The starting design is a helical minibinder of 82 residues, set against a bacterial ATPase of the AAA family, or possibly one domain of it.

Target sequence: MVEDVYMDEKIEKYIIDIIFATREPAEYNLQKLQNLIAYGGSPRASISLAKAARAYAFIRRRGYVIPEDVRAVCHDVLRHRIGLTYEAEAENITSEEIITDILNNVIVP

Starting design: NEREEKFIIFIALAFAVFSELEDEDDMSDDIRDAFRKLLNYFSDGDSDFDTIIEDAREFAEALKDEDPDAADELSELIAELD

In silico complex, binder last:
Amino acid sequence: MVEDVYMDEKIEKYIIDIIFATREPAEYNLQKLQNLIAYGGSPRASISLAKAARAYAFIRRRGYVIPEDVRAVCHDVLRHRIGLTYEAEAENITSEEIITDILNNVIVP
Amino acid sequence: NEREEKFIIFIALAFAVFSELEDEDDMSDDIRDAFRKLLNYFSDGDSDFDTIIEDAREFAEALKDEDPDAADELSELIAELD
């Protein structure tokens, strides 16, 4: 079962850090995103990301989640769970670019 | 194969959405039936991509009343599979 796929506490923290970076990007050396994100991911987004990462690992025939599983599903999970400011839209900055920046700046366990 | 990788991502998201609906007791029979069709790909391994895409569309369509944001996200992924 996908629910039986093991997720180490370090991976859980990684997921939480990704979500917190959408909410408080300055805490992750992403000050430039403060004016581009109108609202960040909710606690529901962290649950969704964890479930998607477990499912990805399961499909890959693994009994445990690795950081690559989280990164593989991250864009598609978060694309509709963060909101952009008018500044971001006026500059044609996409949620994909924001999520890429976050993934490049949150420490990978 | 990039198309297979995108489909794996689609199934992972579909499973996450399905699991969320189960936790909230929002599951309709149409959603459950459509999801089981998607899982046949991994049970049999014999389905061609045209059949898989039709089953993926059916699942996204079944979600529209229950989770329209998820339905839209999954539909965008289906468009990328072509």
């Amino acid at each position: 079962m996908v629910e039986d796929v093991y997720m180490d506490e370090k991976i859980e923290k990684y997921i939480i850090d990704i979500i917190f970076a959408t909410r408080e990007p300055a805490e992750y050396n992403l000050q430039k995103l403060q004016n581009l994100i109108a609202y960040g991911g909710s606690p529901r987004a962290s649950i969704s990301l964890a479930k998607a990462a477990r499912a990805y690992a399961f499909i890959r025939r693994r009994g445990y989640v690795i950081p690559e599983d989280v990164r593989a599903v991250c864009h598609d999970v978060l694309r509709h769970r963060i909101g952009l400011t008018y500044e971001a839209e006026a500059e044609n900055i996409t949620s994909e670019e924001i999520i890429t920046d976050i993934l490049n700046n949150v420490i990978v366990p | 194969n990039e198309r297979e990788e995108k489909f794996i991502i689609f199934i992972a998201l579909a499973f996450a959405v399905f699991s969320e609906l189960e936790d909230e007791d929002d599951m309709s029979d149409d959603i459950r039936d459509a999801f089981r069709k998607l899982l046949n790909y991994f049970s049999d391994g014999d389905s061609d991509f045209d059949t898989i895409i039709e089953d993926a569309r059916e699942f996204a369509e079944a979600l529209k009343d229950e989770d329209p944001d998820a339905a839209d996200e999954l539909s965008e992924l289906i468009a990328e599979l072509d």

The binder's first helix lies across the target. Its I8, I9, I11, A12, F15 and A16 cover a largely nonpolar patch that includes target A52, A55, Y56 and I59, while acidic residues at either end meet target R60, K51, R81 and R44. The second helix contributes F42, and the fourth approaches target D76 and H80.

All structures and binding outcomes here are computed, and none has been tested by experiment. Each variant is compared with the parent sequence, the best design up to that point.

## Variant 1: position 19

The mutation is S to T at position 19, where the serine in the first helix hydrogen-bonds to target K51 and rests against it. The change is predicted to impair binding. No reliable bound arrangement emerges. Threonine keeps the hydroxyl, but its branched side chain may crowd the lysine or suit the helix less well.

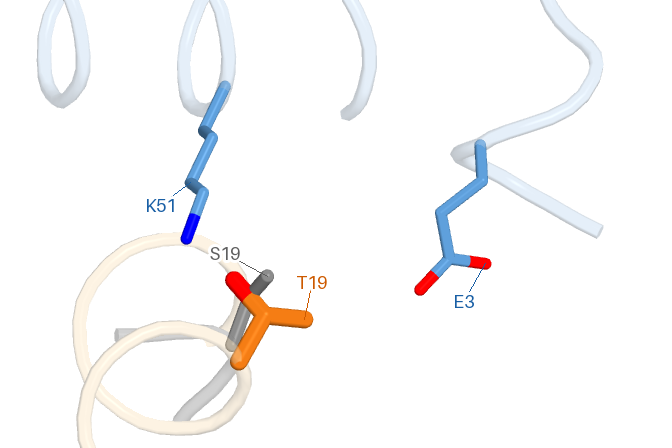
S to T at position 19 near target E3 and K51, with the old side chain gray, the new one orange and target residues blue. The close-ups each come from a single predicted structure, whose polar contacts are dashed; the text follows the consensus of the predictions, so the two can differ.

## Variant 2: positions 24 and 73

This variant combines E to D at position 24 with E to Q at position 73. Binder E24 forms a salt bridge with target R44. Binder E73, in the fourth helix, pairs with target R79 and hydrogen-bonds to H80, but also presses against the like-charged D76.

Together the mutations are predicted to improve binding greatly, and both enter the parent sequence. D24 keeps the bridge. Q73 gives up the R79 pairing, but packs against target H80 and hydrogen-bonds to the backbone of D76. Relief of charge repulsion is a plausible cause, although neither mutation is tested alone.

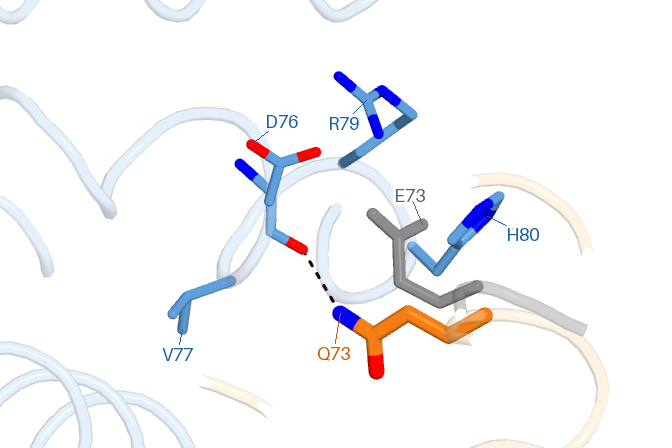
E to Q at position 73, with target D76, V77, R79 and H80.

## Variant 3: positions 15 and 73

F to L at position 15 is paired with Q to I at position 73. The phenylalanine lies against target V2 and A55, and the glutamine touches D76 and H80. The pair is expected to hurt badly, and the binder can no longer be placed with confidence. Leucine offers less surface than the ring and isoleucine's side chain cannot hydrogen-bond, so either could be responsible.

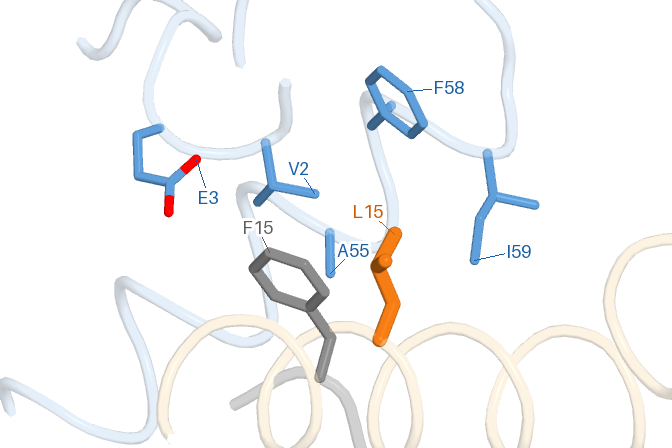
F to L at position 15, with target V2, A55, F58 and I59.

## Variant 4: position 16

The mutation is A to M at position 16, midway along the first helix, where alanine touches target K51 and A52. A large improvement in binding is predicted, and M16 joins the parent sequence. Methionine keeps both contacts and also reaches target S48 and V77. Its long, flexible side chain probably fills space that alanine leaves empty, outweighing binder E20's loss of a bridge to target R44 and of packing against S48.

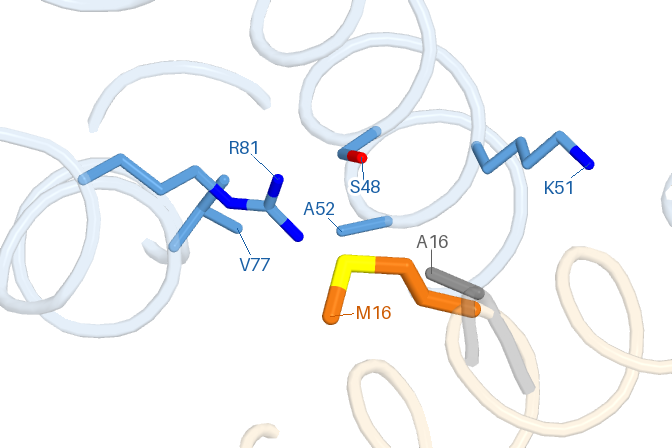
A to M at position 16, with target S48, K51, A52 and V77.

## Variant 5: position 15

Here the change is F to Y at position 15, the ring that covers target V2 and A55. Predicted binding is essentially unchanged, and the parent sequence stays. Tyrosine touches the same residues, suggesting that the ring does the work and that the hydroxyl fits without contributing.

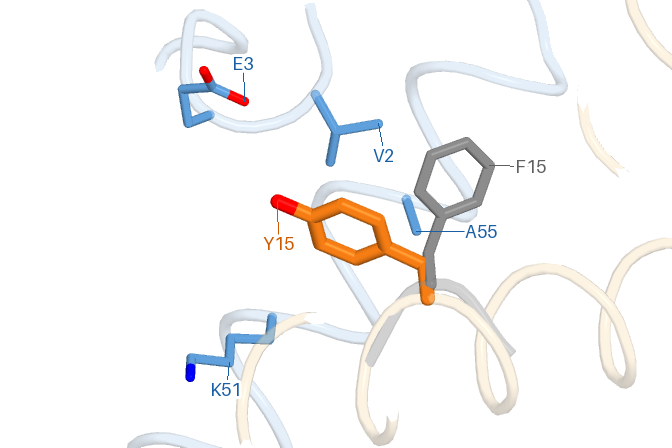
F to Y at position 15, with target V2, E3, K51 and A55.

## Variant 6: positions 45 and 51

G to P at position 45, in a binder loop, accompanies T to E at position 51, in the third helix. Neither original residue has a lasting contact with the target. The pair is expected to make little difference and is not kept. The new residues also stay clear of the interface, which probably explains the tolerance, though binder F42 loses touch with target F58.

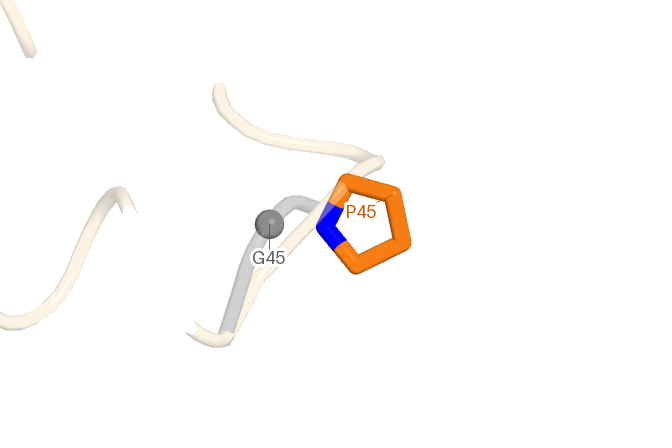
G to P at position 45, with no target residue near enough to draw.

## Variant 7: positions 20 and 24

The mutations are E to Q at position 20 and D to W at position 24. Binder E20 hydrogen-bonds to target S48, packs against K51 and pairs with R81, while binder D24 pairs with target R44. Binding is predicted to be severely impaired, with no credible complex. Stripping both negative charges from this basic region is a likely cause, though tryptophan's bulk may also count.

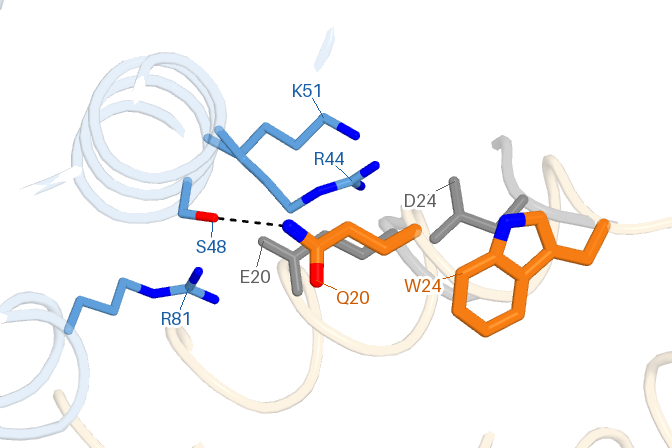
E to Q at position 20 and D to W at position 24, with target R44, S48, K51 and R81.

## Variant 8: positions 77 and 80

The fourth helix receives L to S at position 77 and E to L at position 80. L77 only grazes target D76, and E80 has no regular partner on the target. This combination is expected to hurt. S77 still brushes target D76, and L80 lightly meets D76 and R79. Such faint contacts do not explain the loss, which may arise within the binder's own fold.

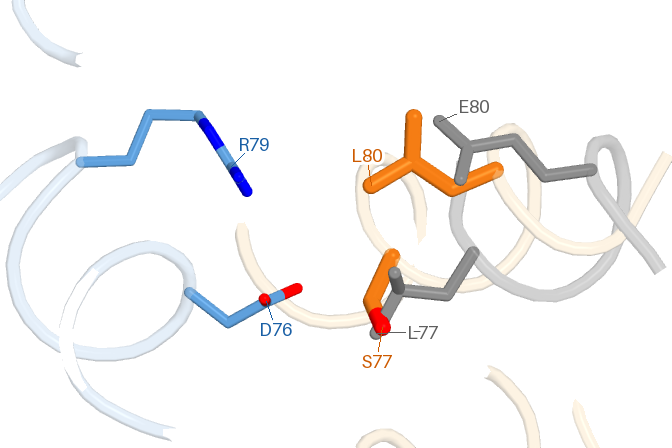
L to S at position 77 and E to L at position 80, with target D76 and R79.

## Variant 9: position 5

The mutation is E to F at position 5. Near the start of the first helix, this glutamate leans on target Y56, hydrogen-bonds to it and forms a salt bridge with R60. The substitution is predicted to impair binding sharply. Phenylalanine retains the packing but neither polar interaction, which probably accounts for much of the loss. Binder E22 also comes close to the like-charged target E3.

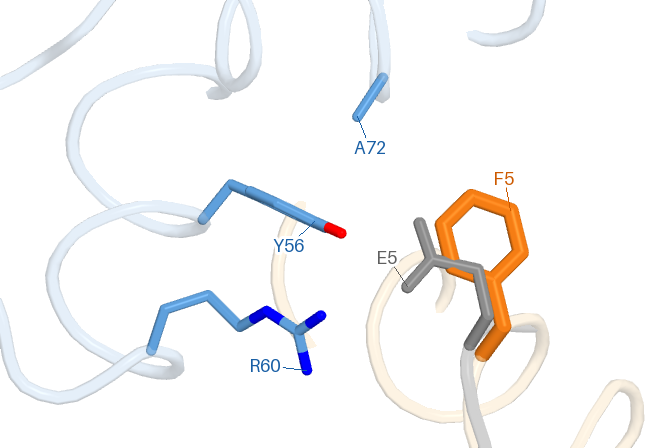
E to F at position 5, with target Y56, R60 and A72.

## Variant 10: positions 15 and 77

F to Y at position 15 is combined with L to S at position 77. The old residues, respectively, cover target V2 and A55 and skim D76. Weaker binding is predicted. Both replacements keep those contacts, but binder E80 now approaches the like-charged target D76. Since Y15 alone is neutral, suspicion falls on S77, as variant 8 also suggests. The leucine may help hold the fourth helix in place.

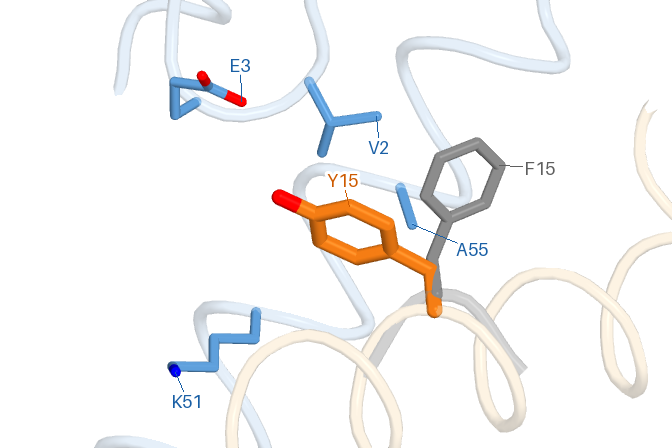
F to Y at position 15, with target V2, E3, K51 and A55.

## Variant 11: position 42

The change is F to L at position 42, where the second helix meets target F58 and I59. It is expected neither to help nor to hurt appreciably, so the parent sequence stands. Leucine makes no persistent target contact, implying that this peripheral packing is dispensable.

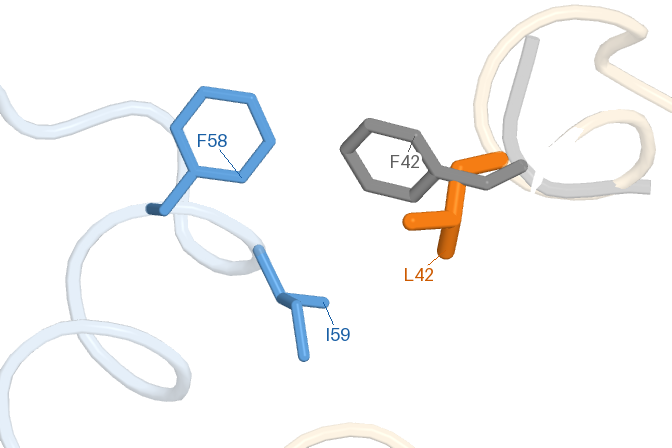
F to L at position 42, with target F58 and I59.

## Variant 12: positions 8 and 20

I to R at position 8 comes with E to M at position 20. The isoleucine sits against target Y56 and I59, and the glutamate engages S48, K51 and R81. These mutations are expected to hurt greatly, leaving the binder's placement uncertain. One brings positive charge near target R60 and the other removes a salt bridge, and this variant cannot separate their effects.

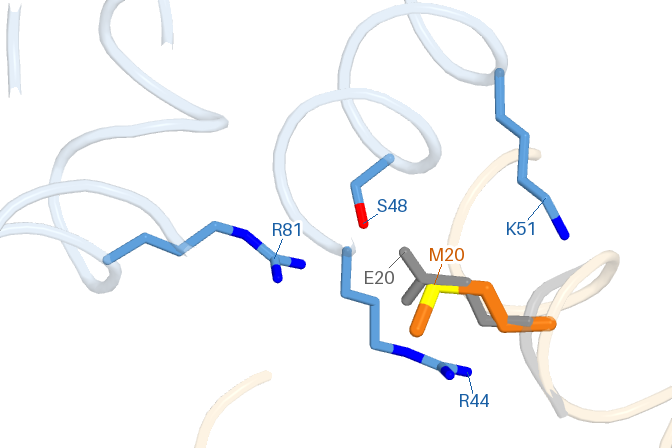
E to M at position 20, overlaid on the parent's pose, with target R44, S48, K51 and R81.

## Variant 13: positions 8 and 49

I to R at position 8 is now paired with F to N at position 49. Binder I8 touches target Y56 and I59, whereas F49, in the third helix, has no stable target contact. Predicted binding holds about level, and neither mutation is retained.

N49 stays off the interface. R8 preserves the packing, presumably through its hydrocarbon stem, although it lies near target R60 and binder E5 loses its bridge to that residue. This tolerance points to M20 as the likelier liability in variant 12.

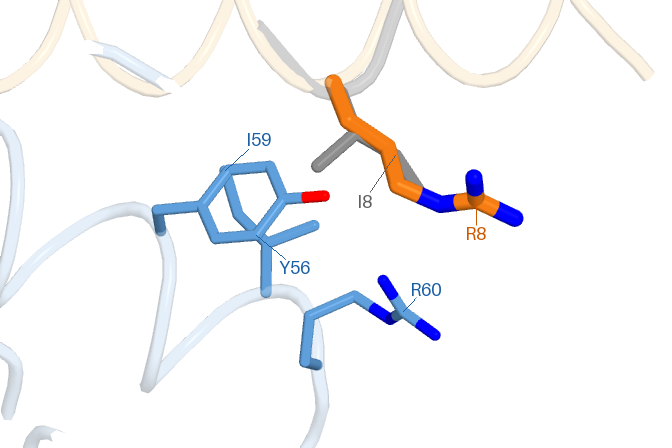
I to R at position 8, with target Y56, I59 and R60.

## Variant 14: position 13

The mutation is L to A at position 13, a first-helix residue lying against target D76. It is predicted to impair binding profoundly, and no trustworthy complex results. That one contact hardly explains so large an effect. Leucine's bulk may seal the interface here or support the binder's core.

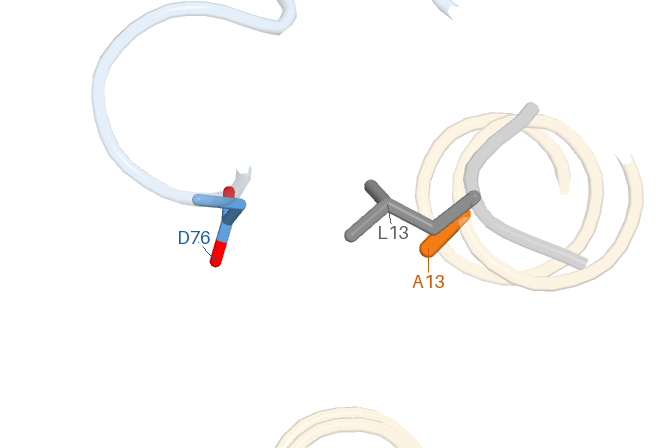
L to A at position 13, overlaid on the parent's pose, with target D76.

## Variant 15: positions 5 and 11

E to M at position 5 accompanies I to V at position 11. Binder E5 bonds to target Y56 and R60, and I11 rests on I59. The pair is expected to hurt. V11 keeps its contact, whereas M5 makes only glancing contact with target Y56 and R60. The missing polar bonds echo variant 9, though the smaller valine may share the responsibility.

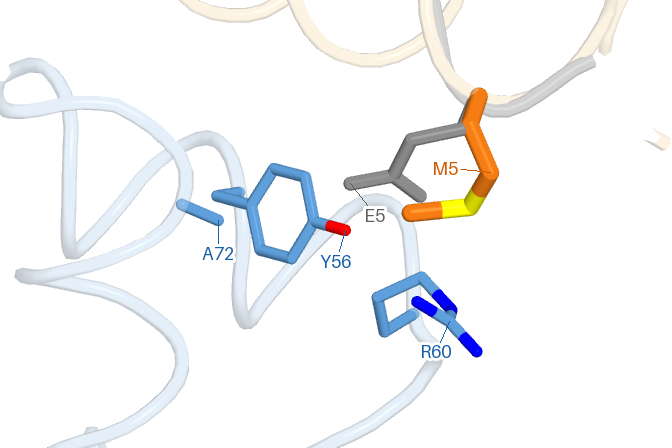
E to M at position 5, with target Y56, R60 and A72.

## Variant 16: position 16

The change is M to S at position 16, where methionine spans target S48, K51, A52 and V77. Binding is predicted to suffer heavily. Serine still touches target K51 and A52 and hydrogen-bonds to the backbone of S48, but cannot reach V77. As with alanine, a short side chain appears to leave the site underfilled, and the new bond does not compensate.

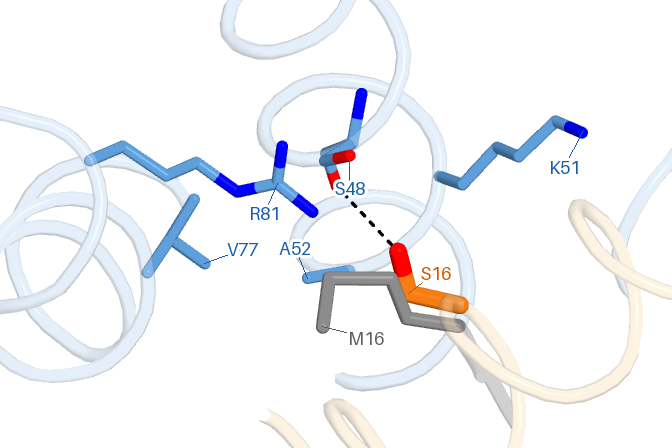
M to S at position 16, with target S48, K51, A52 and V77.

## Variant 17: positions 8 and 23

The mutations are I to F at position 8 and D to E at position 23. Binder I8 packs against target Y56 and I59, and D23 forms a salt bridge with K51. A steep drop in binding is predicted. E23 keeps the bridge and F8 adds contact with target R60, but binder E5 loses its hold on both Y56 and R60. The rigid ring may displace that glutamate, although an effect of E23 cannot be excluded.

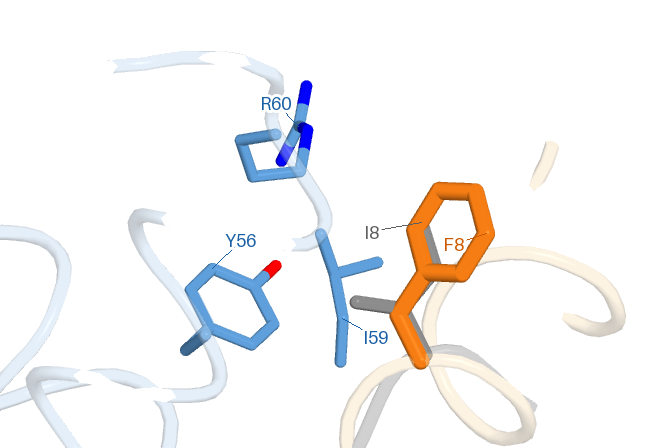
I to F at position 8, with target Y56, I59 and R60.

## Variant 18: positions 20 and 23

E to D at position 20 is combined with D to E at position 23. Binder E20 contacts target S48, K51 and R81, while D23 pairs with K51. The exchange is expected to hurt substantially. E23 still pairs with target K51, but the shorter D20 trades S48 and R81 for bridges to R44 and K51. Charge is conserved, so reach probably matters, at one position or both.

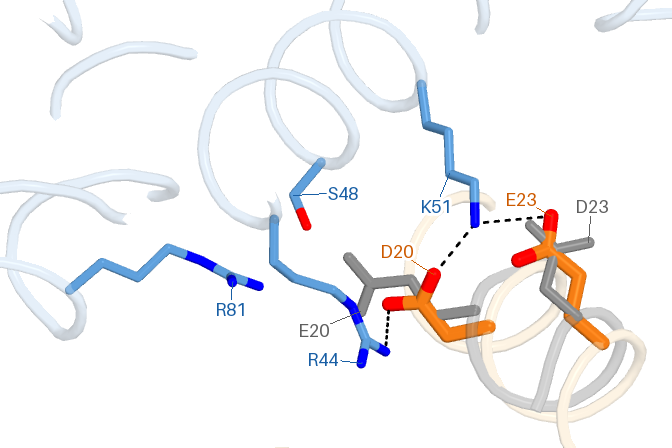
E to D at position 20 and D to E at position 23, with target R44, S48, K51 and R81.

## Variant 19: position 12

The mutation is A to E at position 12, where alanine nestles against target A55 and Y56. It is predicted to impair binding drastically, with no dependable docked structure. Glutamate probably forces both bulk and charge into a tight, nonpolar space.

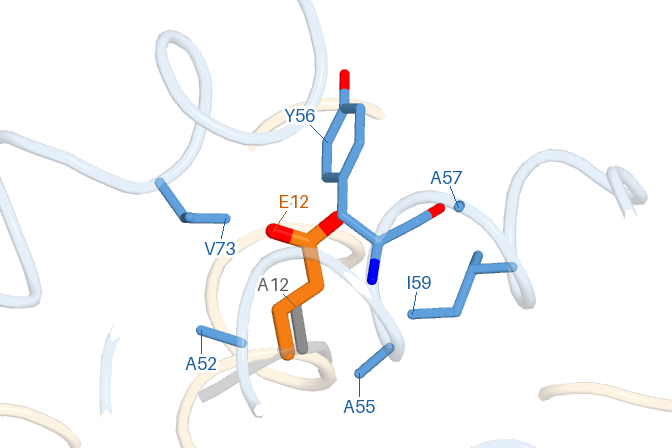
A to E at position 12, overlaid on the parent's pose, with target A52, A55, Y56 and I59.

## The resulting design

The best design is variant 4, which carries A to M at position 16, E to D at position 24 and E to Q at position 73. Its interface is modelled with confidence, and it is predicted to bind far better than the starting design.

Final sequence: NEREEKFIIFIALAFMVFSELEDDDDMSDDIRDAFRKLLNYFSDGDSDFDTIIEDAREFAEALKDEDPDAADQLSELIAELD

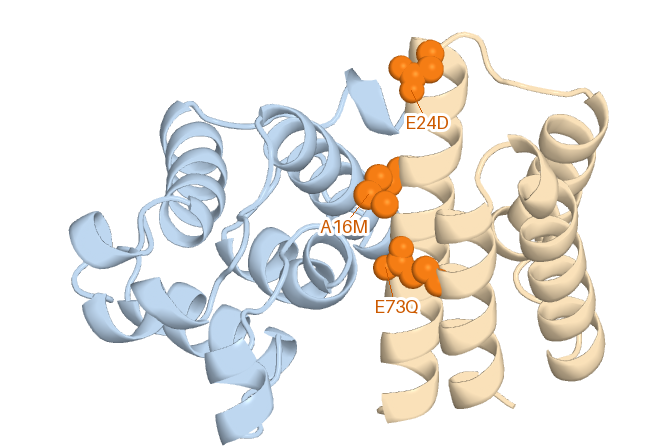
The final complex, with the target pale blue, the binder pale orange and the side chains that differ from the start as orange spheres.

The predictions favor a binder whose first helix carries the interface with a closely fitted nonpolar face: small A12 against target A55 and Y56, bulky L13 against D76, an aromatic ring at position 15 over V2 and A55, and long M16 reaching V77. Polar groups flank this face, with binder E5 at target Y56 and R60, and binder S19, E20, D23 and D24 among target K51, S48, R81 and R44. Neutral, polar Q73 appears to suit target D76 and H80, and binder L77 seems worth keeping despite its slight contact.

Binder position 42 is more forgiving, as apparently are 45, 49 and 51. The predictions argue against shrinking positions 13 or 16, placing a large charged residue at 12, branching at 19 or making position 5 nonpolar. Less certainly, because those mutations come in pairs, they also disfavor a ring at position 8 and changes to the charge or length of the acids at 20 and 23.